Biochemist: Which surface of the target, the flap endonuclease Xni from Shewanella amazonensis, does this 91-residue minibinder cover?

The target is: MNRLLIIDGLNLVRRIHAALPDEGDMDTLYDRVAQACRKLLRGHQPTHCAIVWDGDAISWRKHLYEDYKKGRKPMPEALAKGLPALKTKLETLDVHSVNADSEADDIIATLACKLAATGGEAIIVSTDKGLLQLMSPHIRQWDHFAGQFFDIEAFEAKLGIERHQLLDYIALCGDSGNKIPGIPGIGPKSASELLRTYRSLANLYHSLGTLGSRQANKLREGRDMARLSYKLAKLQTELPLHLKLSDLRVNPS

The starting binder is: DDDDDDFYEKFEKFIKEYKELIKQFRKTGNIEDFKKKLYELKKNYNMTLGYVIEVLQEEIDDDFDDDDEEEKSELEEFLEELEELRKKEKQ

The two are predicted to dock like this:
Amino acid sequence: MNRLLIIDGLNLVRRIHAALPDEGDMDTLYDRVAQACRKLLRGHQPTHCAIVWDGDAISWRKHLYEDYKKGRKPMPEALAKGLPALKTKLETLDVHSVNADSEADDIIATLACKLAATGGEAIIVSTDKGLLQLMSPHIRQWDHFAGQFFDIEAFEAKLGIERHQLLDYIALCGDSGNKIPGIPGIGPKSASELLRTYRSLANLYHSLGTLGSRQANKLREGRDMARLSYKLAKLQTELPLHLKLSDLRVNPS
Amino acid sequence: DDDDDDFYEKFEKFIKEYKELIKQFRKTGNIEDFKKKLYELKKNYNMTLGYVIEVLQEEIDDDFDDDDEEEKSELEEFLEELEELRKKEKQ
């Protein structure tokens, strides 16, 4: 059975880097990242492993919406300069680098979905909850620092929605962490209630006549913003990867 | 090797206890109790301010929204306090 471990590179490295007493100590950083990867390989026993890195190109999402992810800290210069050496070190562990042109998220989503389509298992290593839209019987997400899989049922219960409604939910109320706007005046509770009643964004908009006029007006006026927010939130799952699964093989030790 | 496992084991324990602290804060709204307990937790596991800041920032970004405005504002003020403390430690 193919099991692909897909590591969100910057997500892992940034947290480890923050945990160092001396943030300038790149040698220790690289050792700790390698240690994390060895622990992940031991714990999950994957047949294949990729670590996915963000690139320098401007995100297609930022072209659509200038405020997307606005205010996020850039990669420290020392880390950026040392990244090639880190990638070389990780290759010695069969943790194979996959470099995105821009956002790692879309490459992660593409890798996970392609493997799941073959009947394999994908394990995404990241704390980014935006990746939970990918969860399926073949795709799970591991929180390396908590040492556990994300509990999708708990996440659904917390939001008051079903997992298939996540993108519709974000389209309505936004996602403040990624600066995705949603519809002004529609918050999480309203979004959850609307989706419990109407089940989908499409059904909601077909049923505007059944709503009170104030709420219906908010939704009508916010239609373009909901469409934009949905598009910003939705991960691309069919990007060209220019690699073969065998390029990601973890050799038995 | 054994030291490697010990290093990451403390993160698992810290995160488990941190999640209980944030749940209690959501339930009570008591920011001063949350701050006190988080500082104790940081000390007990010898965590850096940088790591605590990253964990708290992610919580604010992912799990607090406009419906939690007062609690979010209090956590953001605490985050600024931690950032200032971090700057002092680097001097």

Structural biologist: It covers the target's helical stretches from R15 to A19 and R32 to R42, plus the loop from H144 to G147, and reaches toward K129, K158 and K189. All structures and outcomes here are computed predictions, not measurements.

Biochemist: The first step is R26K/D61N. Binder R26 lies near the target's like-charged K158, and binder D61 touches G177. My colleague expects weaker binding. Do you agree?

Structural biologist: No, predicted binding is comparable, so we keep the starting design. K26 is still a positive charge beside K158, and N61 still touches G177, which probably explains it.

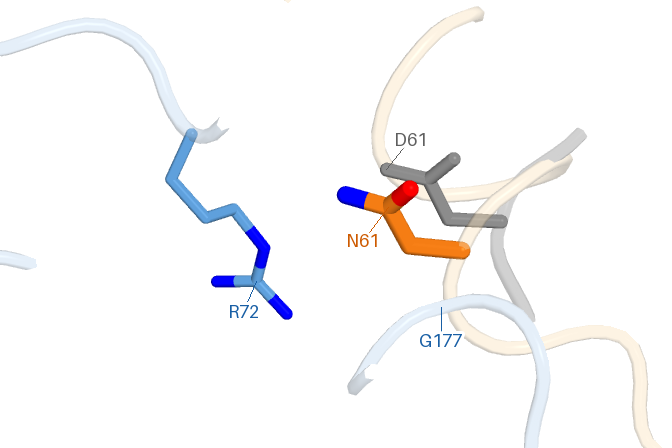
D61N near target R72 and G177, with the old side chain gray, the new one orange and target residues blue. The close-ups each come from a single predicted structure, whose polar contacts are dashed; the discussion ignores those that don't recur across predictions.

Biochemist: In E54W/R86Y, binder E54 in helix 3 starts against target A18, and R86 in helix 4 forms a salt bridge with target E23. Is the effect on affinity positive, negative or null?

Structural biologist: Null, as modelled, and neither is kept. W54 rests on target R15, while Y86 hydrogen-bonds to E23. Each seems to trade one contact for another of similar worth.

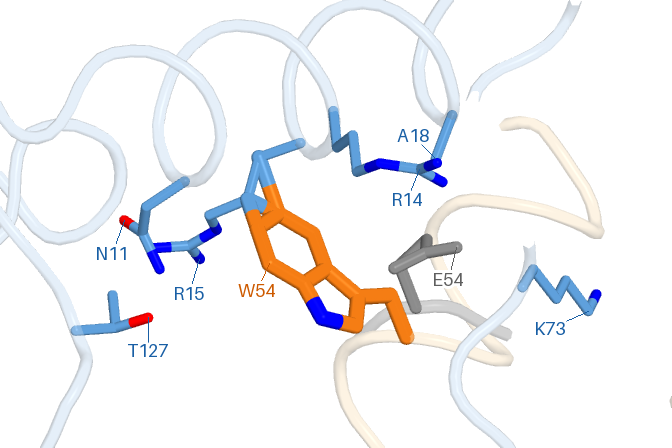
E54W with target residues including R14, R15 and A18.

Biochemist: Tell me whether E54S/V55L leaves binding better or worse. It shortens the binder side chain on target A18 and enlarges its neighbor, which only grazes target R15.

Structural biologist: Neither; predicted binding is about equal, so both are dropped. S54 hardly reaches R15 or A18, and L55 still just brushes R15. The glutamate apparently contributes little.

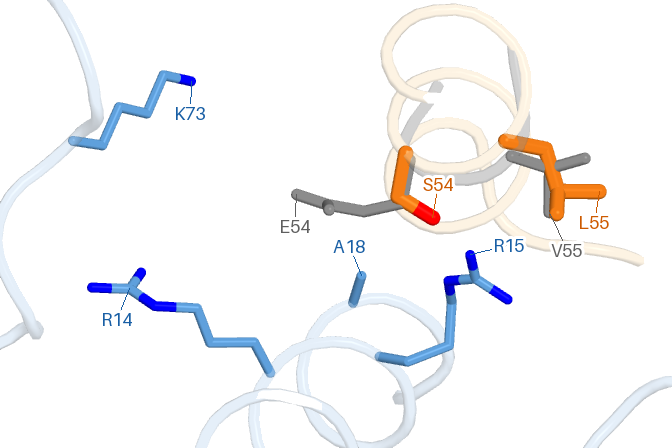
E54S/V55L with target R14, R15, A18 and K73.

Biochemist: Next is Y8V/T48I. Binder Y8, in helix 1, lies against target I16, Q35, A36, K39 and H144 and hydrogen-bonds to the R32 backbone. Binder T48, in a loop, touches target A19 and hydrogen-bonds to the A18 backbone. Is binding poorer, as my colleague thinks?

Structural biologist: Yes, it is predicted to be far poorer, and the pair is discarded. The binder cannot be placed reliably, so there are no new contacts to interpret. Isoleucine lacks threonine's hydroxyl and valine covers less than tyrosine, but this step cannot separate their effects.

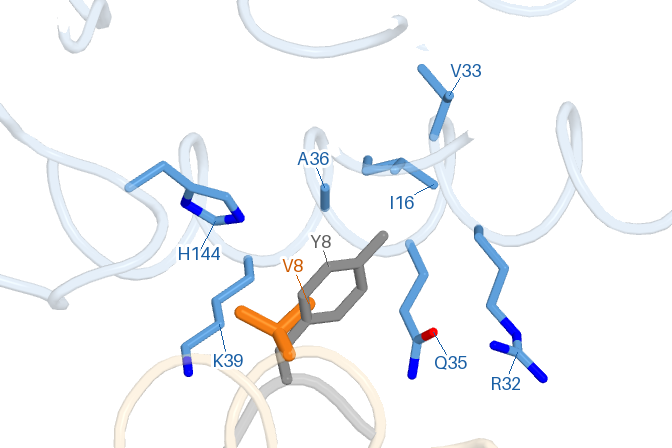
Y8V with target residues including I16, R32, K39 and H144.

Biochemist: What about Y51F/R86N? Binder Y51 in helix 3 touches target A19 and F145 and shares a backbone hydrogen bond with A18, while binder R86 pairs with E23. Positive, negative or null?

Structural biologist: The predicted effect is null, so the starting design stays. F51 keeps those contacts and adds target R15, while N86 has no lasting partner. The tyrosine hydroxyl and that salt bridge both look dispensable.

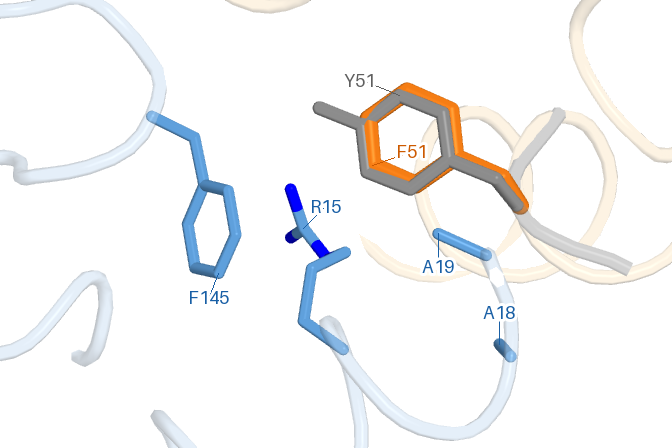
Y51F with target R15, A18, A19 and F145.

Biochemist: Does E12D/E54R leave binding better or worse? Binder E12 in helix 1 shares a backbone hydrogen bond with target F145 and touches A146 and G147. Binder E54 sits on A18.

Structural biologist: Far worse in the prediction, so neither is kept. D12 retains the backbone bond and A146 but loses G147. R54 lies against target R14, R15 and A18, and binder D4 loses its hold on target Q35 and R38. Repulsion between R54 and R15 is a plausible cause, though the shorter D12 may contribute.

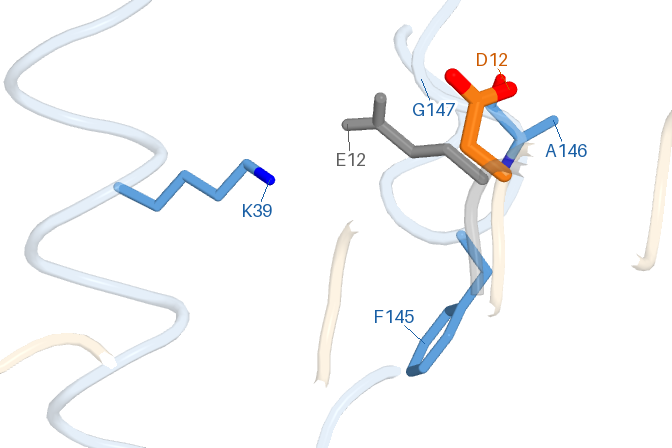
E12D with target K39, F145, A146 and G147.

Biochemist: Y8D/K90H removes the binder's ring from target I16 and its neighbors, and replaces a helix 4 lysine paired with target E23. My colleague expects a loss. What is your view?

Structural biologist: Computed binding is comparable, though the pair isn't adopted. D8 only skims target Q35, A36 and K39, and H90 scarcely meets E23. The contacts don't explain this tolerance, but it makes T48I the likelier suspect in Y8V/T48I.

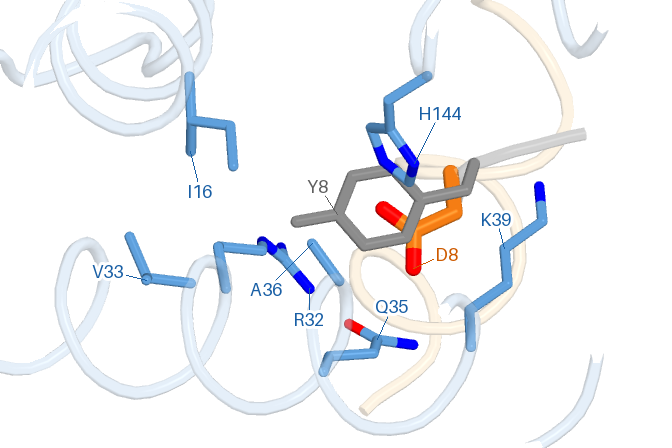
Y8D with target residues including I16, Q35, A36 and K39.

Biochemist: Y8F/I15L removes the binder hydroxyl near the target's R32 backbone and reshapes a helix 1 residue touching target A146. Is the effect positive, negative or null?

Structural biologist: Null, by prediction, and neither carries forward. F8 keeps most of the ring's contacts without the hydrogen bond, and both F8 and L15 reach target F145. Similar nonpolar shapes seem to serve equally well.

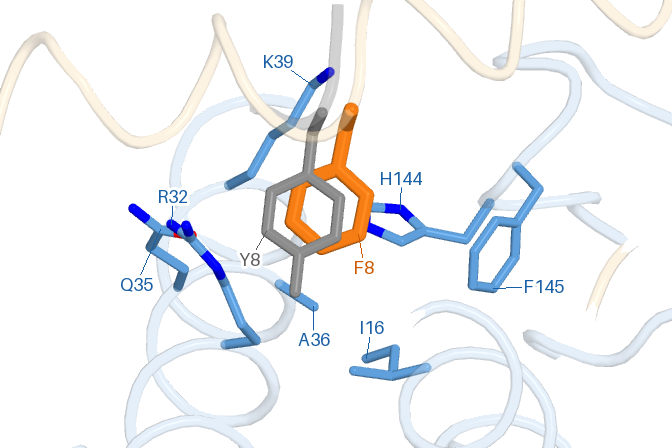
Y8F with target residues including I16, R32, H144 and F145.

Biochemist: Tell me how D2V/K90R fares. Binder D2, near the amino terminus, has no regular target partner, and binder K90 pairs with E23. Better or worse?

Structural biologist: Neither; modelled binding is about equal, and the starting design stands. V2 remains uninvolved and R90 preserves the salt bridge, so presumably little changes for the target.

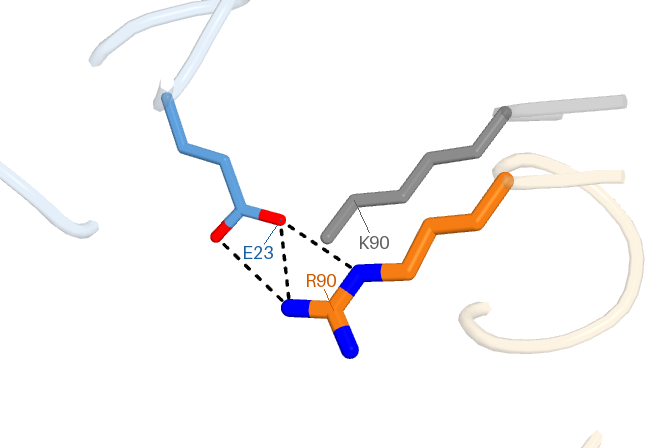
K90R with target E23.

Biochemist: E54M/D63Y replaces the binder glutamate on target A18 and a loop aspartate that forms salt bridges with target K129 and K158. Is it true, as my colleague suspects, that it binds more poorly?

Structural biologist: No, it is predicted to bind more strongly and becomes the best design so far. M54 lies against both R15 and A18 of the target. Y63 finds no stable partner, but binder F64 now meets target K158, L159 and P188, while binder E58 loses its hydrogen bond to T127. The gain could come from methionine's flexible nonpolar chain, a rearranged loop, or both.

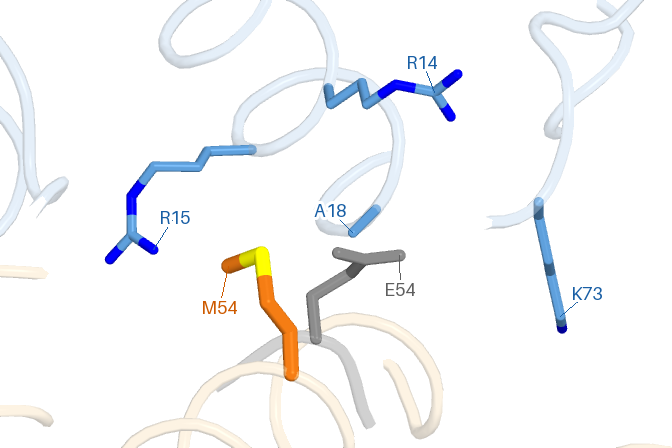
E54M with target R14, R15, A18 and K73.

Biochemist: On that background comes Y8D/E12K. Binder Y8 now also touches target F145. Binder E12 forms a salt bridge with target K39, touches G147 and keeps its backbone bond to F145. Is the effect on affinity positive, negative or null?

Structural biologist: Strongly negative, as computed, so both are rejected. D8 pairs with K39, but K12 puts a positive charge beside that lysine and loses the backbone bond. Since Y8D is tolerated in the earlier pairing, I suspect E12K, although the background differs.

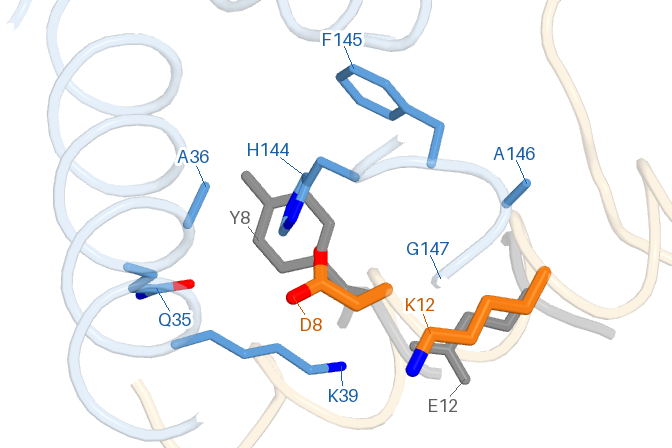
Y8D/E12K with target residues including K39, F145, A146 and G147.

Biochemist: Is D4G/F11M better or worse than the best design so far? In binder helix 1, D4 touches target Q35 and pairs with R38 and R42, while F11 rests on target A19 and F145.

Structural biologist: Neither; expected binding is about equal, and we leave it aside. G4 gives up the salt bridges, while M11 still meets A19 and F145. This suggests those charge pairs are optional and methionine can stand in for the ring.

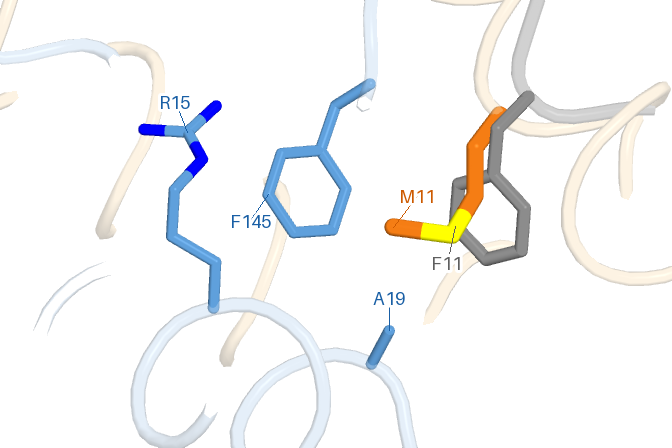
F11M with target R15, A19 and F145.

Biochemist: Consider F7Y/G50S. Binder F7 in helix 1 lies against target R32, and G50 in helix 3 hardly reaches target A18. Would you side with my colleague, who expects weaker binding?

Structural biologist: No, predicted binding is stronger, making this the best design so far. Y7 stays on R32 and S50 now rests on A18, although binder R86 loses its salt bridge to E23. Serine may fill a small gap and steady the helix better than glycine, but neither replacement appears alone.

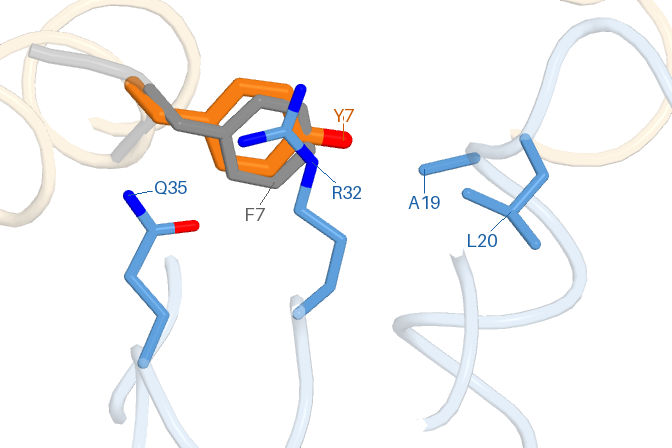
F7Y with target A19, L20, R32 and Q35.

Biochemist: F11V/E58Y changes the binder ring on target A19 and F145, and a helix 3 glutamate paired with target R15. Positive, negative or null?

Structural biologist: The predicted effect is sharply negative, so neither is kept. No dependable bound arrangement emerges. Valine may be too short to span what phenylalanine or methionine covers, and tyrosine cannot supply the charge that complements R15. Either could be responsible.

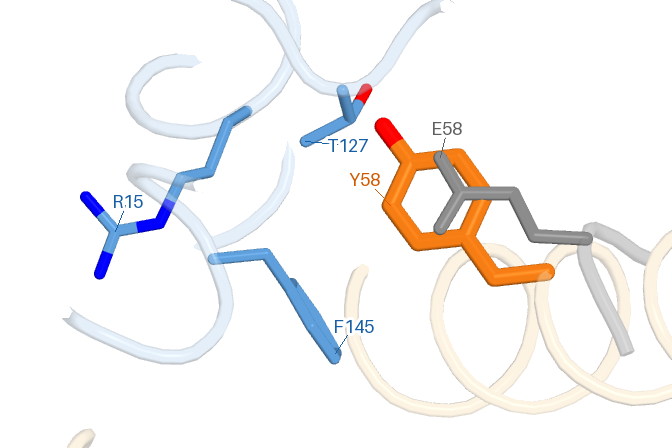
E58Y with target R15, T127 and F145.

Biochemist: Which design is best overall?

Structural biologist: The one carrying F7Y/G50S/E54M/D63Y. Its interface is confidently modelled, and it is predicted to bind far better than the start.

Its sequence is: DDDDDDYYEKFEKFIKEYKELIKQFRKTGNIEDFKKKLYELKKNYNMTLSYVIMVLQEEIDDYFDDDDEEEKSELEEFLEELEELRKKEKQ

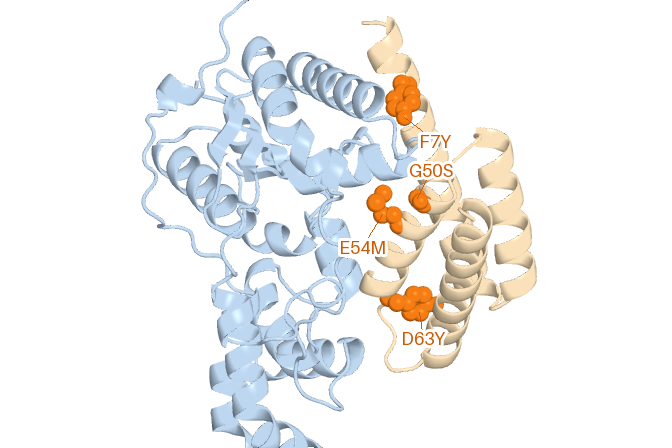
The whole final complex, with the target pale blue, the binder pale orange and side chains that differ from the start as orange spheres.

Biochemist: So what does this target want from a binder?

Structural biologist: The predictions favor close, largely nonpolar cover over target A18, A19 and F145. On the binder, that means phenylalanine or methionine at 11, an aromatic ring at 51, and threonine at 48 for its hydrogen bond. They also favor glutamate at 12, by target K39 and the F145 backbone, and at 58, facing target R15. Methionine at 54 with tyrosine at 63 helps, as does serine at 50 with tyrosine at 7.

Binder positions 4, 86 and 90 appear forgiving despite their salt bridges, and 8 can be too. The replacements to avoid are positive charges at 12 or 54, beside the target's own, and those that strip away the hydroxyl at 48, the reach at 11 or the acid at 58. Each of these preferences is inferred from paired replacements.